The target is a VOC family protein from Thermodesulfobacteriota.

Target sequence: MEDKPINKTPFSELHHISIVVRDIDKAVRFYESIGIGPFISYPPMKEYVKLNVPDEEGFYHLVIKCTKIGPIELQLIQPGKGESLYKDFLETKGEGVYHLGFVVDDIEKEVSTVKGMGFEIISSGRRENGSGFAYLDTAQKGGVTLLIRQSPPEK

Starting nanobody, numbered sequentially along the chain: QVQLVESGGGSVQAGGSLRLSCAASGQTYSNHNRGWFRQAPGKEREGVAALRYLGRTTYYADSVKGRFTVSLDNAKNTVYLQMNSLKPEDTALYYCAAVSILKKVSLEPSTYDYWGQGTQVTVSA

Folding the sequences together gives this model.
């Protein structure tokens, strides 16, 4: 049942749900008070060395905290100084789920796959080891932004 | 690929109003910054108004502040330019334009990749 099929898609394994909030400390306290947590900080954003983002200052000022809910990660994101897709969402749509993230084994391969499906990459980042993320232009058609990501190698 | 089609141009007397529309189509129209530009005879194309993705932030040329308003209807994929208190010097061919959200919002024409065909606005004294 958990075995991955030979014809899996880039969207076969949900990794995380990301929620944009105005006050991340308040949101963390709320979730922990109802048993969701503990939250930890997302790895340093400066690990992303190749960026296609609206504003690198805005990217580096994102505050991101994460926790596990079973196999799924819940991410809370508070935009800071500068421009970001999260600030765009927050200031036009309010707080809420911004994106769903899917784990892939090879992000460059799967970027090609999603482009072949007719989607564009609206933002992306890569670490020195080639791991990273790519946001897809899915919100207009599917109601939510989809993201694909390749995890960094384990230690 | 983004395709842009302007409409709503026409002739009006000074002091009047017009509303321009720019319908966008294509896979990626929702992930672009949008702008309105104009070009009068013998002049260079100039920025009139621009808005960031989802309509979050708007910018206006000084010459139109307080008279023109840009807005977005995301469900219809359409950007509007409401032009009030029109003056003869507003006479021009008006273009809408689009550029990736990876670019900053700008009133500089050179930053935009996609352009409409333009719609004529004529303001008589």
């Amino acid at each position: 049942m958990e075995d991955k099929p030979i014809n899996k898609t880039p969207f076969s394994e949900l990794h995380h749900i990301s929620i944009v909030v105005r006050d991340i400390d308040k949101a963390v306290r709320f979730y922990e008070s109802i048993g969701i947590g503990p939250f930890i900080s997302y790895p340093p954003m400066k690990e992303y060395v190749k960026l296609n983002v609206p504003d690198e200052e805005g990217f580096y000022h994102l505050v991101i905290k994460c926790t596990k809910i079973g196999p799924i990660e819940l991410q809370l994101i508070q935009p800071g100084k500068g421009e970001s897709l999260y600030k765009d969402f927050l200031e036009t749509k309010g707080e809420g789920v911004y994106h769903l993230g899917f784990v892939v084994d090879d992000i460059e391969k799967e970027v090609s796959t999603v482009k072949g499906m007719g989607f564009e990459i609206i933002s992306s980042g890569r670490r020195e080891n080639g791991s990273g993320f790519a946001y897809l232009d899915t919100a207009q058609k599917g109601g939510v932004t989809l993201l694909i990501r390749q995890s960094p190698p384990e230690k | 690929q983004v395709q842009l089609v302007e409409s709503g141009g026409g002739s009006v007397q000074a002091g009047g109003s017009l509303r321009l529309s720019c319908a966008a189509s294509g896979q990626t129209y929702s992930n672009h910054n949008r702008g309105w530009f104009r070009q009068a005879p013998g002049k260079e194309r100039e920025g009139v108004a621009a808005l960031r993705y989802l309509g979050r932030t708007t910018y206006y040329a000084d010459s139109v502040k307080g008279r023109f308003t840009v807005s977005l209807d995301n469900a219809k994929n359409t950007v509007y330019l409401q032009m009030n208190s029109l003056k003869p010097e507003d006479t021009a061919l008006y273009y809408c334009a689009a550029v990736s959200i990876l670019k900053k919002v700008s009133l500089e024409p050179s930053t935009y990749d996609y352009w409409g065909q333009g719609t004529q606005v004529t303001v008589s004294a």

All structures and outcomes described here come from computation, and none from measurement.

The first variant carries Tyr53→Arg in the binder's CDR2, where the tyrosine rests against Leu85 and Asp88 on a target helix. It is predicted to bind better than the starting design and becomes the current lead. Arg53 forms a salt bridge with Asp88, and the pose shifts. The binder's Arg52 trades its own bridge to Asp88 for a hydrogen bond to the backbone of target Pro54, while binder Asn31 and His32 reach target Asp137 and Glu120, respectively. A positive side chain plausibly suits this acidic site, although the new pose may share the credit.

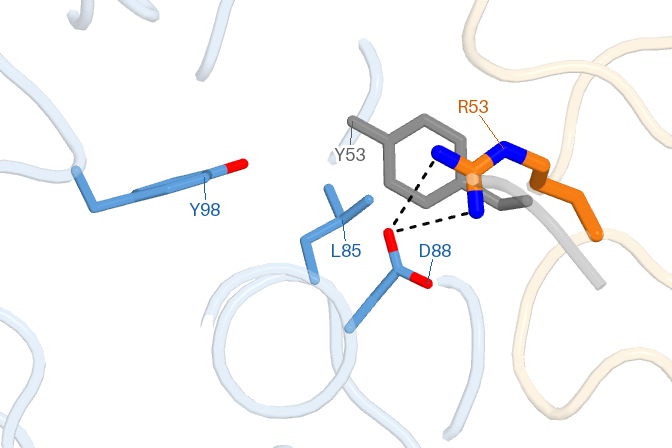
Tyr53→Arg beside target Leu85, Asp88 and Tyr98, with the old side chain gray, the new one orange and target residues blue. The close-ups each come from a single predicted structure, whose polar contacts are dashed; the description keeps to bonds found in a majority of the models.

Asn31→Tyr changes a CDR1 residue that touches target Ile122 and hydrogen-bonds to target Asp137. In the modelled complex, this variant binds more favorably than the current lead and replaces it. Tyr31 packs against target Leu85 and Ile122, hydrogen-bonds to Asp88 and holds Asp137 through a backbone hydrogen bond. The ring probably helps by covering two hydrophobic side chains that asparagine is too short to span.

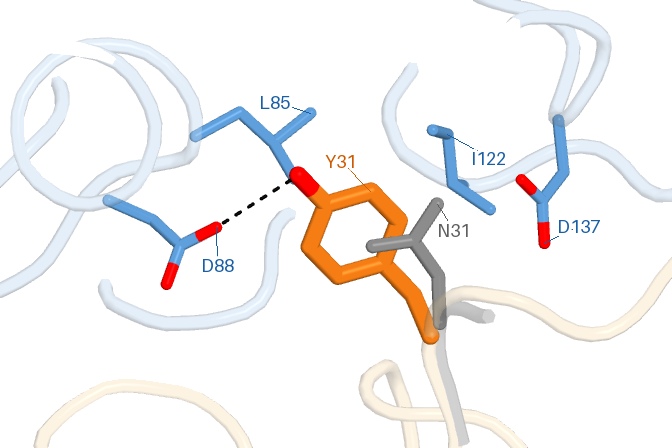
Asn31→Tyr with target Leu85, Asp88, Ile122 and Asp137.

The next variant combines Arg52→His, Arg53→Ser and Leu54→Arg in CDR2 with Tyr114→Ile in CDR3. In the lead, the two arginines engage the target's Pro54 backbone and Asp88, Leu54 lies against target Pro54, Ser84, Leu85 and Asp88, and Tyr114 hydrogen-bonds to target Glu120. The predicted result is a large loss of binding relative to the current lead. No reliable pose emerges. Removing several polar contacts together is a likely cause, but no single mutation can be blamed.

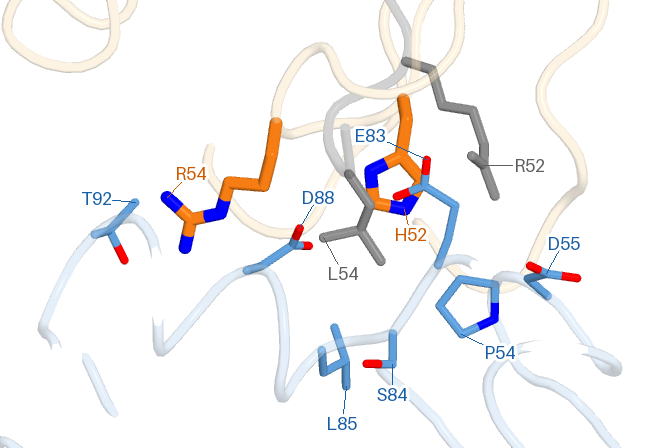
Leu54→Arg and Arg52→His near target Pro54, Asp55, Glu83, Ser84, Leu85 and Asp88.

Ile101→Ala shortens a CDR3 side chain that packs against target Pro54. Compared with the current lead, predicted binding is much weaker, and the binder cannot be placed with confidence. One lost contact hardly explains so large an effect. In this lead, the isoleucine may also support the shape of CDR3.

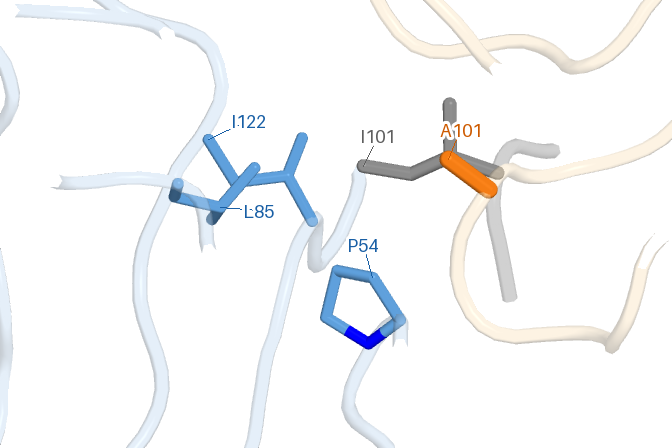
Ile101→Ala with target Pro54, Leu85 and Ile122.

Arg53→Trp puts a large, neutral ring in place of the CDR2 residue that pairs with target Asp88. Carrying it, the nanobody is expected to be a far weaker binder than the current lead. Its position on the target becomes uncertain. Tryptophan cannot form the salt bridge, and since the starting design accommodates a tyrosine here, the extra bulk may also matter.

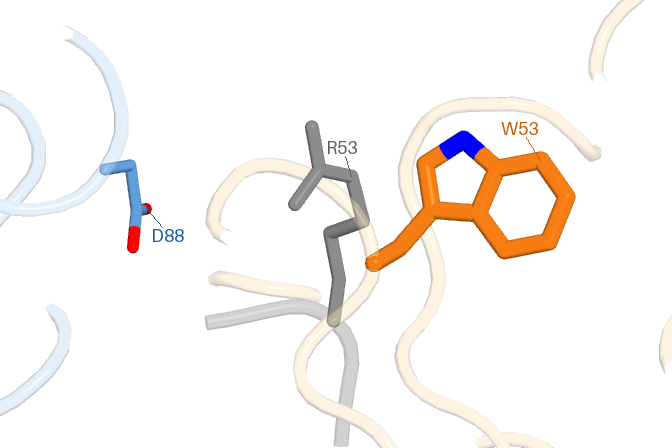
Arg53→Trp beside target Asp88.

Arg52→Gly, Arg53→Tyr, Leu54→Met and Leu102→Ile are made together. The first three alter the CDR2 residues facing target Pro54 and the Leu85–Asp88 region, while Leu102 in CDR3 lies against target Asn52, Val53, Pro54 and Ile122. With these mutations, the modelled association deteriorates sharply from that of the current lead, and no dependable complex results. The loss of both arginines may be responsible, though the two leucine replacements could contribute.

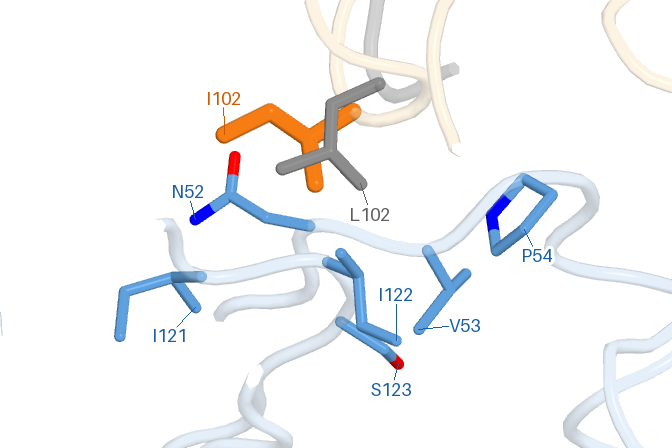
Leu102→Ile with target Asn52, Val53, Pro54 and Ile121 to Ser123.

Tyr31→Ala removes the CDR1 ring that spans target Leu85 and Ile122, along with the hydroxyl that bonds to target Asp88. This variant is predicted to bind worse than the current lead. Ala31 only grazes Ile122, and the neighboring binder residue Ser30 loses its hydrogen bonds to target Asp137. Together with Asn31→Tyr, this suggests that a large side chain here both covers hydrophobic surface and steadies the loop.

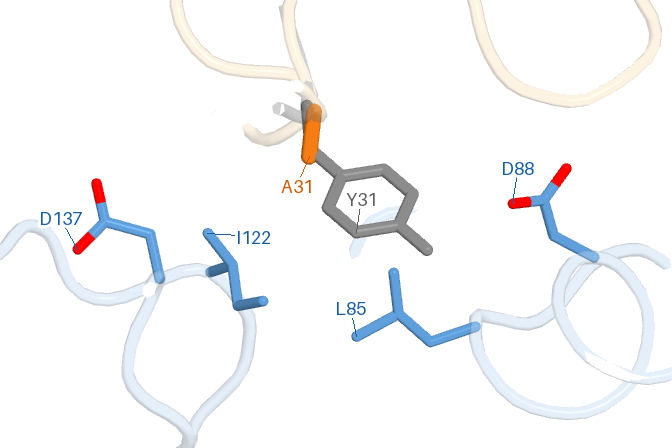
Tyr31→Ala with target Leu85, Asp88, Ile122 and Asp137.

Another variant joins Thr28→Ile, Tyr31→Met, Gly55→Thr and Leu102→Asp. In the lead, Thr28 touches target Phe119 and Asp137, Gly55 brushes target Glu83, and Tyr31 and Leu102 both pack against target Ile122. In the calculations, it binds far less favorably than the current lead and finds no convincing pose. A charged aspartate on a largely nonpolar patch is a plausible liability, as is losing the ring at position 31, but their effects are not separated.

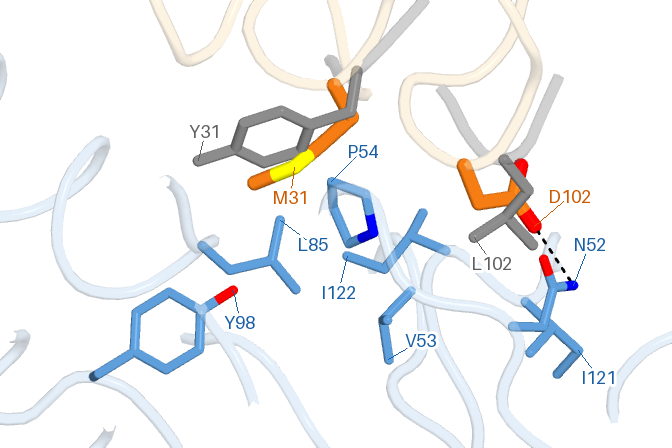
Leu102→Asp and Tyr31→Met near target Asn52, Val53, Pro54, Leu85 and Ile122.

Ser30→Tyr replaces a CDR1 residue that hydrogen-bonds to target Asp137 through both its side chain and its backbone. The predicted result is approximate parity with the current lead, which is retained. Tyr30 packs against target Gln140, as does the binder's Gln27. Meanwhile, binder Tyr31 loses its hydrogen bonds to Asp88 and Asp137 but gains packing on Asp137. The new packing appears to offset the lost bonds, so these seem replaceable.

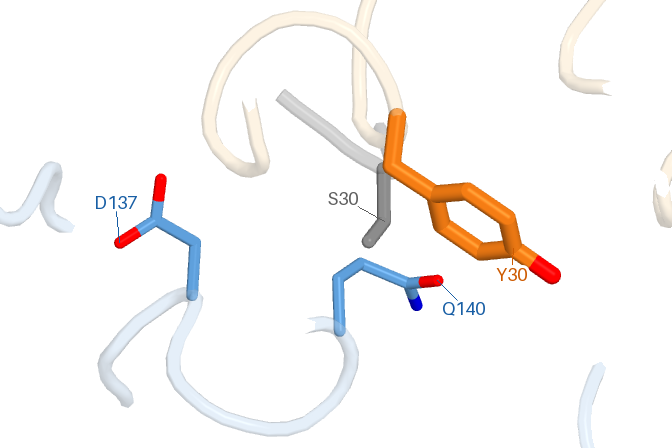
Ser30→Tyr with target Asp137 and Gln140.

Ser30→Asp, Tyr31→Thr, Leu54→Ala and Gly55→Arg alter CDR1 and CDR2 at once. The first pair normally holds target Asp137 and covers Leu85 and Ile122, and the second faces target Pro54 and the stretch from Glu83 to Asp88. Against the current lead, computed binding is far weaker, and the arrangement of the complex is unresolved. Two substantial packing side chains shrink, and an acid is introduced beside Asp137. Any of these changes could be costly.

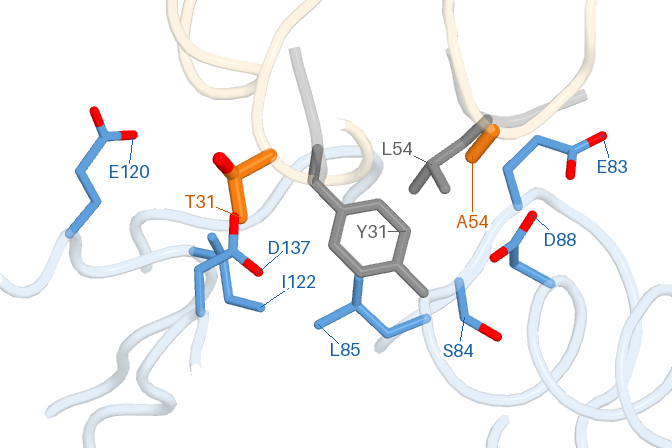
Leu54→Ala and Tyr31→Thr, laid onto the earlier design's pose, near target Glu83, Ser84, Leu85, Asp88, Ile122 and Asp137.

Ile101→Asn makes the CDR3 contact with target Pro54 polar while keeping a similar size. With this mutation, the nanobody is predicted to be a much weaker binder than the current lead. As with alanine, no trustworthy pose is obtained. The two results suggest that this lead depends on nonpolar bulk at position 101, although the contacts do not show why so strongly.

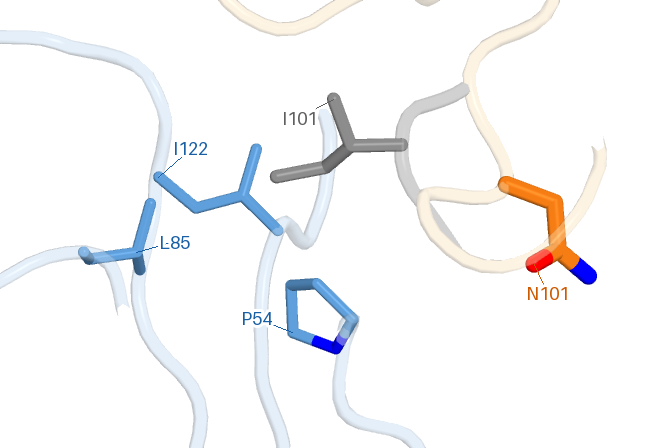
Ile101→Asn, laid onto the earlier design's pose, with target Pro54, Leu85 and Ile122.

Tyr31→Arg, Arg53→Asn, Gly55→Asn and Leu102→Thr come as a group. They affect the binder's packing on target Leu85 and Ile122, its salt bridge to Asp88, a slight contact with Glu83, and its packing on Asn52 to Pro54, respectively. The predicted association is greatly impaired relative to the current lead, with no well-defined binding mode. Making two packing residues more polar while removing the salt bridge probably leaves too little to hold the pose.

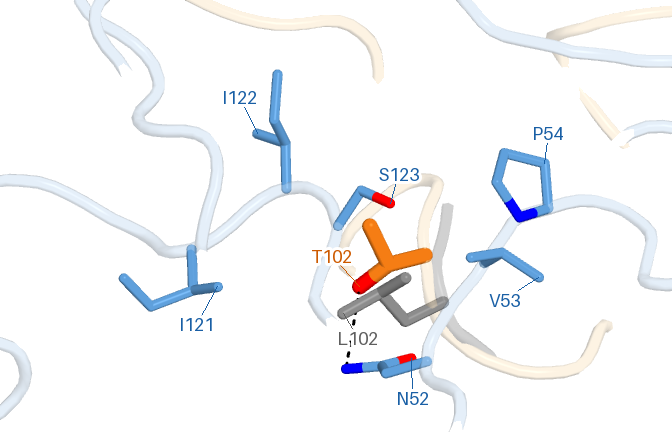
Leu102→Thr with target Asn52, Val53, Pro54 and Ile121 to Ser123.

Thr28→His enlarges the CDR1 residue that lies against target Phe119 and Asp137. The variant is predicted to bind about as well as the current lead and is not carried forward. His28 keeps both contacts, adds packing on target Glu120, and hydrogen-bonds to Asp137 and the backbone of target Gly118. However, binder Ser30 releases Asp137, and binder Tyr31 loses its bond to Asp88. Gains at one position are apparently paid for elsewhere in the same loop.

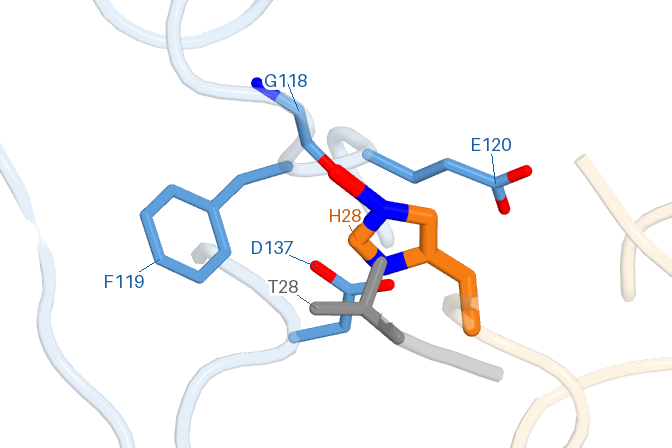
Thr28→His with target Gly118, Phe119, Glu120 and Asp137.

Leu102→Ile, now on its own, changes the branching of the CDR3 side chain that contacts target Asn52, Val53, Pro54 and Ile122. In the modelled complex, the variant binds less favorably than the current lead. Ile102 keeps Asn52 and Val53 but no longer reaches Pro54 or Ile122, and CDR1 exchanges several hydrogen bonds for other contacts. Because the two side chains are isomers, shape is the likely explanation: isoleucine branches closer to the backbone and seems to fill this site less well.

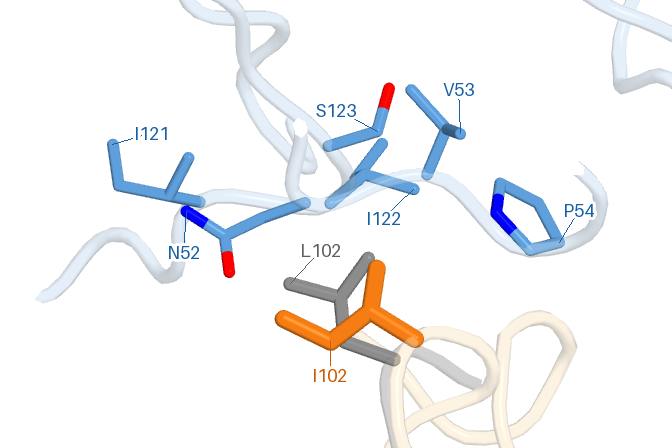
Leu102→Ile with target Asn52, Val53, Pro54 and Ile121 to Ser123.

Tyr114→Trp removes the CDR3 hydroxyl that hydrogen-bonds to target Glu120. The computed outcome is roughly level with the current lead, which stays in place. Trp114 makes only marginal contact with Glu120, but the binder's Ser100 gains a hydrogen bond to it. The tyrosine's bond therefore seems dispensable, perhaps because another donor can take over.

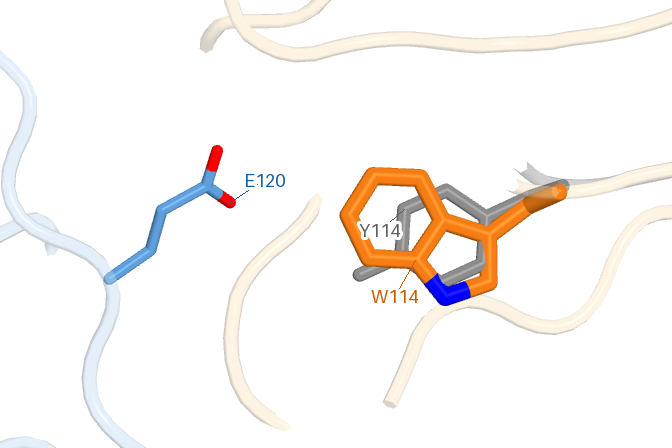
Tyr114→Trp beside target Glu120.

Leu54→Trp enlarges the CDR2 residue seated among target Pro54, Ser84, Leu85 and Asp88. Relative to the current lead, predicted binding is much weaker, and the model settles on no clear pose. The leucine already has close neighbors on several sides, so a rigid double ring probably does not fit.

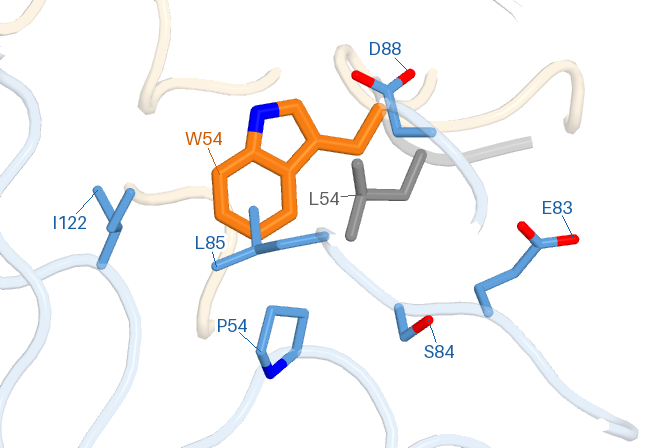
Leu54→Trp, laid onto the earlier design's pose, with target Pro54, Glu83, Ser84, Leu85, Asp88 and Ile122.

Tyr31→His, Leu54→Tyr, Gly55→His and Leu102→Glu span all three CDRs. Between them, Tyr31 and the two leucines cover target Val53, Pro54, Leu85 and Ile122, while Gly55 lies at the fringe near target Glu83. Carrying these mutations, the nanobody is expected to bind far more weakly than the current lead. Its placement is again unreliable. Crowding at position 54 and a buried charge at 102 are both plausible causes, but neither is isolated here.

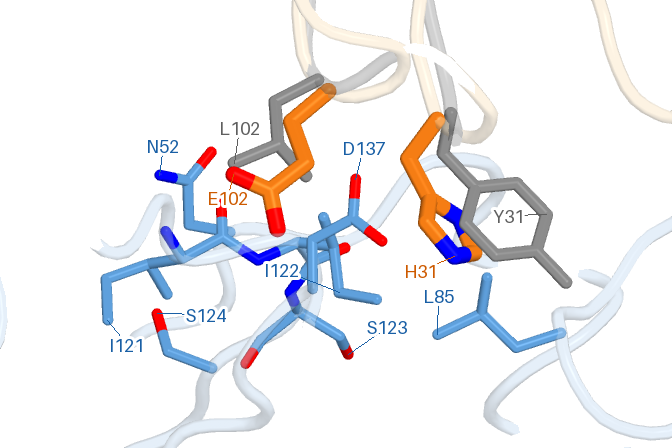
Leu102→Glu and Tyr31→His, laid onto the earlier design's pose, near target Asn52, Leu85, Ile121 to Ser124 and Asp137.

Gly26→Ala, Ser30→Arg and Arg34→Tyr in CDR1 are combined with Ile101→Ala in CDR3. In the lead, Gly26 and Arg34 have no persistent target contact, Ser30 hydrogen-bonds to target Asp137, and Ile101 packs against target Pro54. With these mutations, the predicted association improves, and the variant becomes the current lead. The pose shifts. Arg30 forms a salt bridge with target Asp88 and both packs on and hydrogen-bonds to target Thr92. Ala26 meets target Gln140, and the binder's Gln27 now hydrogen-bonds to Asp137. Binder Tyr31 keeps its packing but gives up its hydrogen bonds, Tyr34 stays clear of the target, and Ala101 only skims Pro54.

A second arginine at Asp88 is a plausible source of the gain, but no mutation can be credited individually. Ile101→Ala, a large predicted loss on its own, is tolerated here, so its effect appears to depend on the accompanying mutations or the pose.

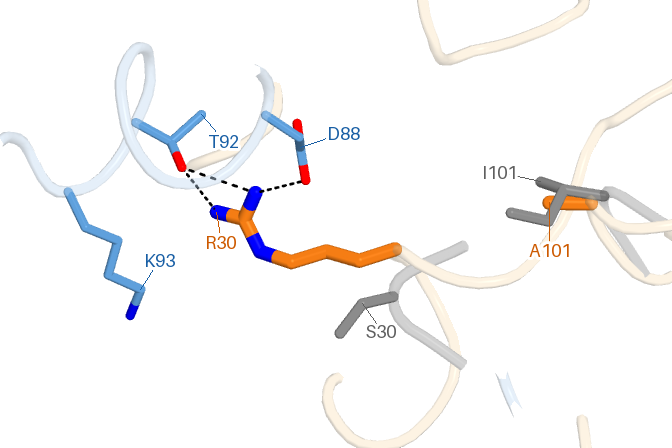
Ser30→Arg and Ile101→Ala, with the old binder laid onto the new pose and target Asp88, Thr92 and Lys93 drawn.

This variant is the best design overall, with a confidently modelled interface and far better predicted binding than the starting nanobody. It carries Gly26→Ala, Ser30→Arg, Asn31→Tyr, Arg34→Tyr, Tyr53→Arg and Ile101→Ala.

Final sequence: QVQLVESGGGSVQAGGSLRLSCAASAQTYRYHNYGWFRQAPGKEREGVAALRRLGRTTYYADSVKGRFTVSLDNAKNTVYLQMNSLKPEDTALYYCAAVSALKKVSLEPSTYDYWGQGTQVTVSA

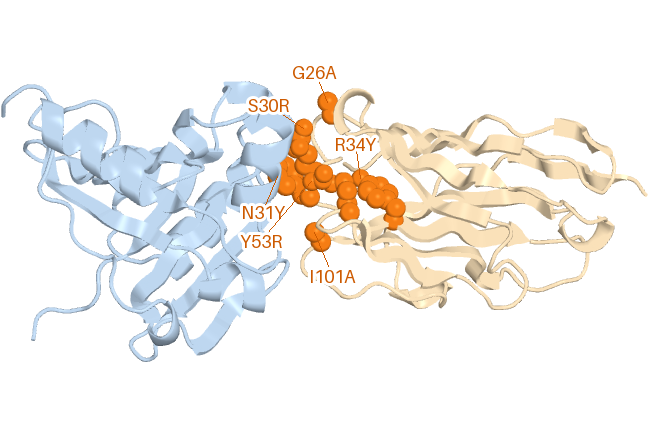
The whole final complex, with the target pale blue, the binder pale orange and side chains that differ from the start as orange spheres.

For this target, the predictions favor positive charge directed at Asp88, supplied by arginine at binder position 53 and, in the final pose, at position 30. They also favor closely fitted packing: a tyrosine at binder position 31 across target Leu85 and Ile122, a leucine at 54 against target Pro54 and Ser84, and a leucine at 102 against target Asn52, Val53, Pro54 and Ile122. Binder Arg52 and Gln27 add hydrogen bonds to the target's Pro54 backbone and Asp137, though neither is tested alone. Positions 28, 30 and 114 show some tolerance, and trading one hydrogen bond for another around target Asp137 or Glu120 brings little by itself.

The predictions disfavor tryptophan at binder positions 53 and 54, alanine at 31 and even isoleucine at 102. Polar or acidic residues at 102 appear only in combinations, all of which fare poorly. Position 101 seems to need nonpolar bulk in the earlier pose, and accepts alanine only alongside the CDR1 mutations of the final design.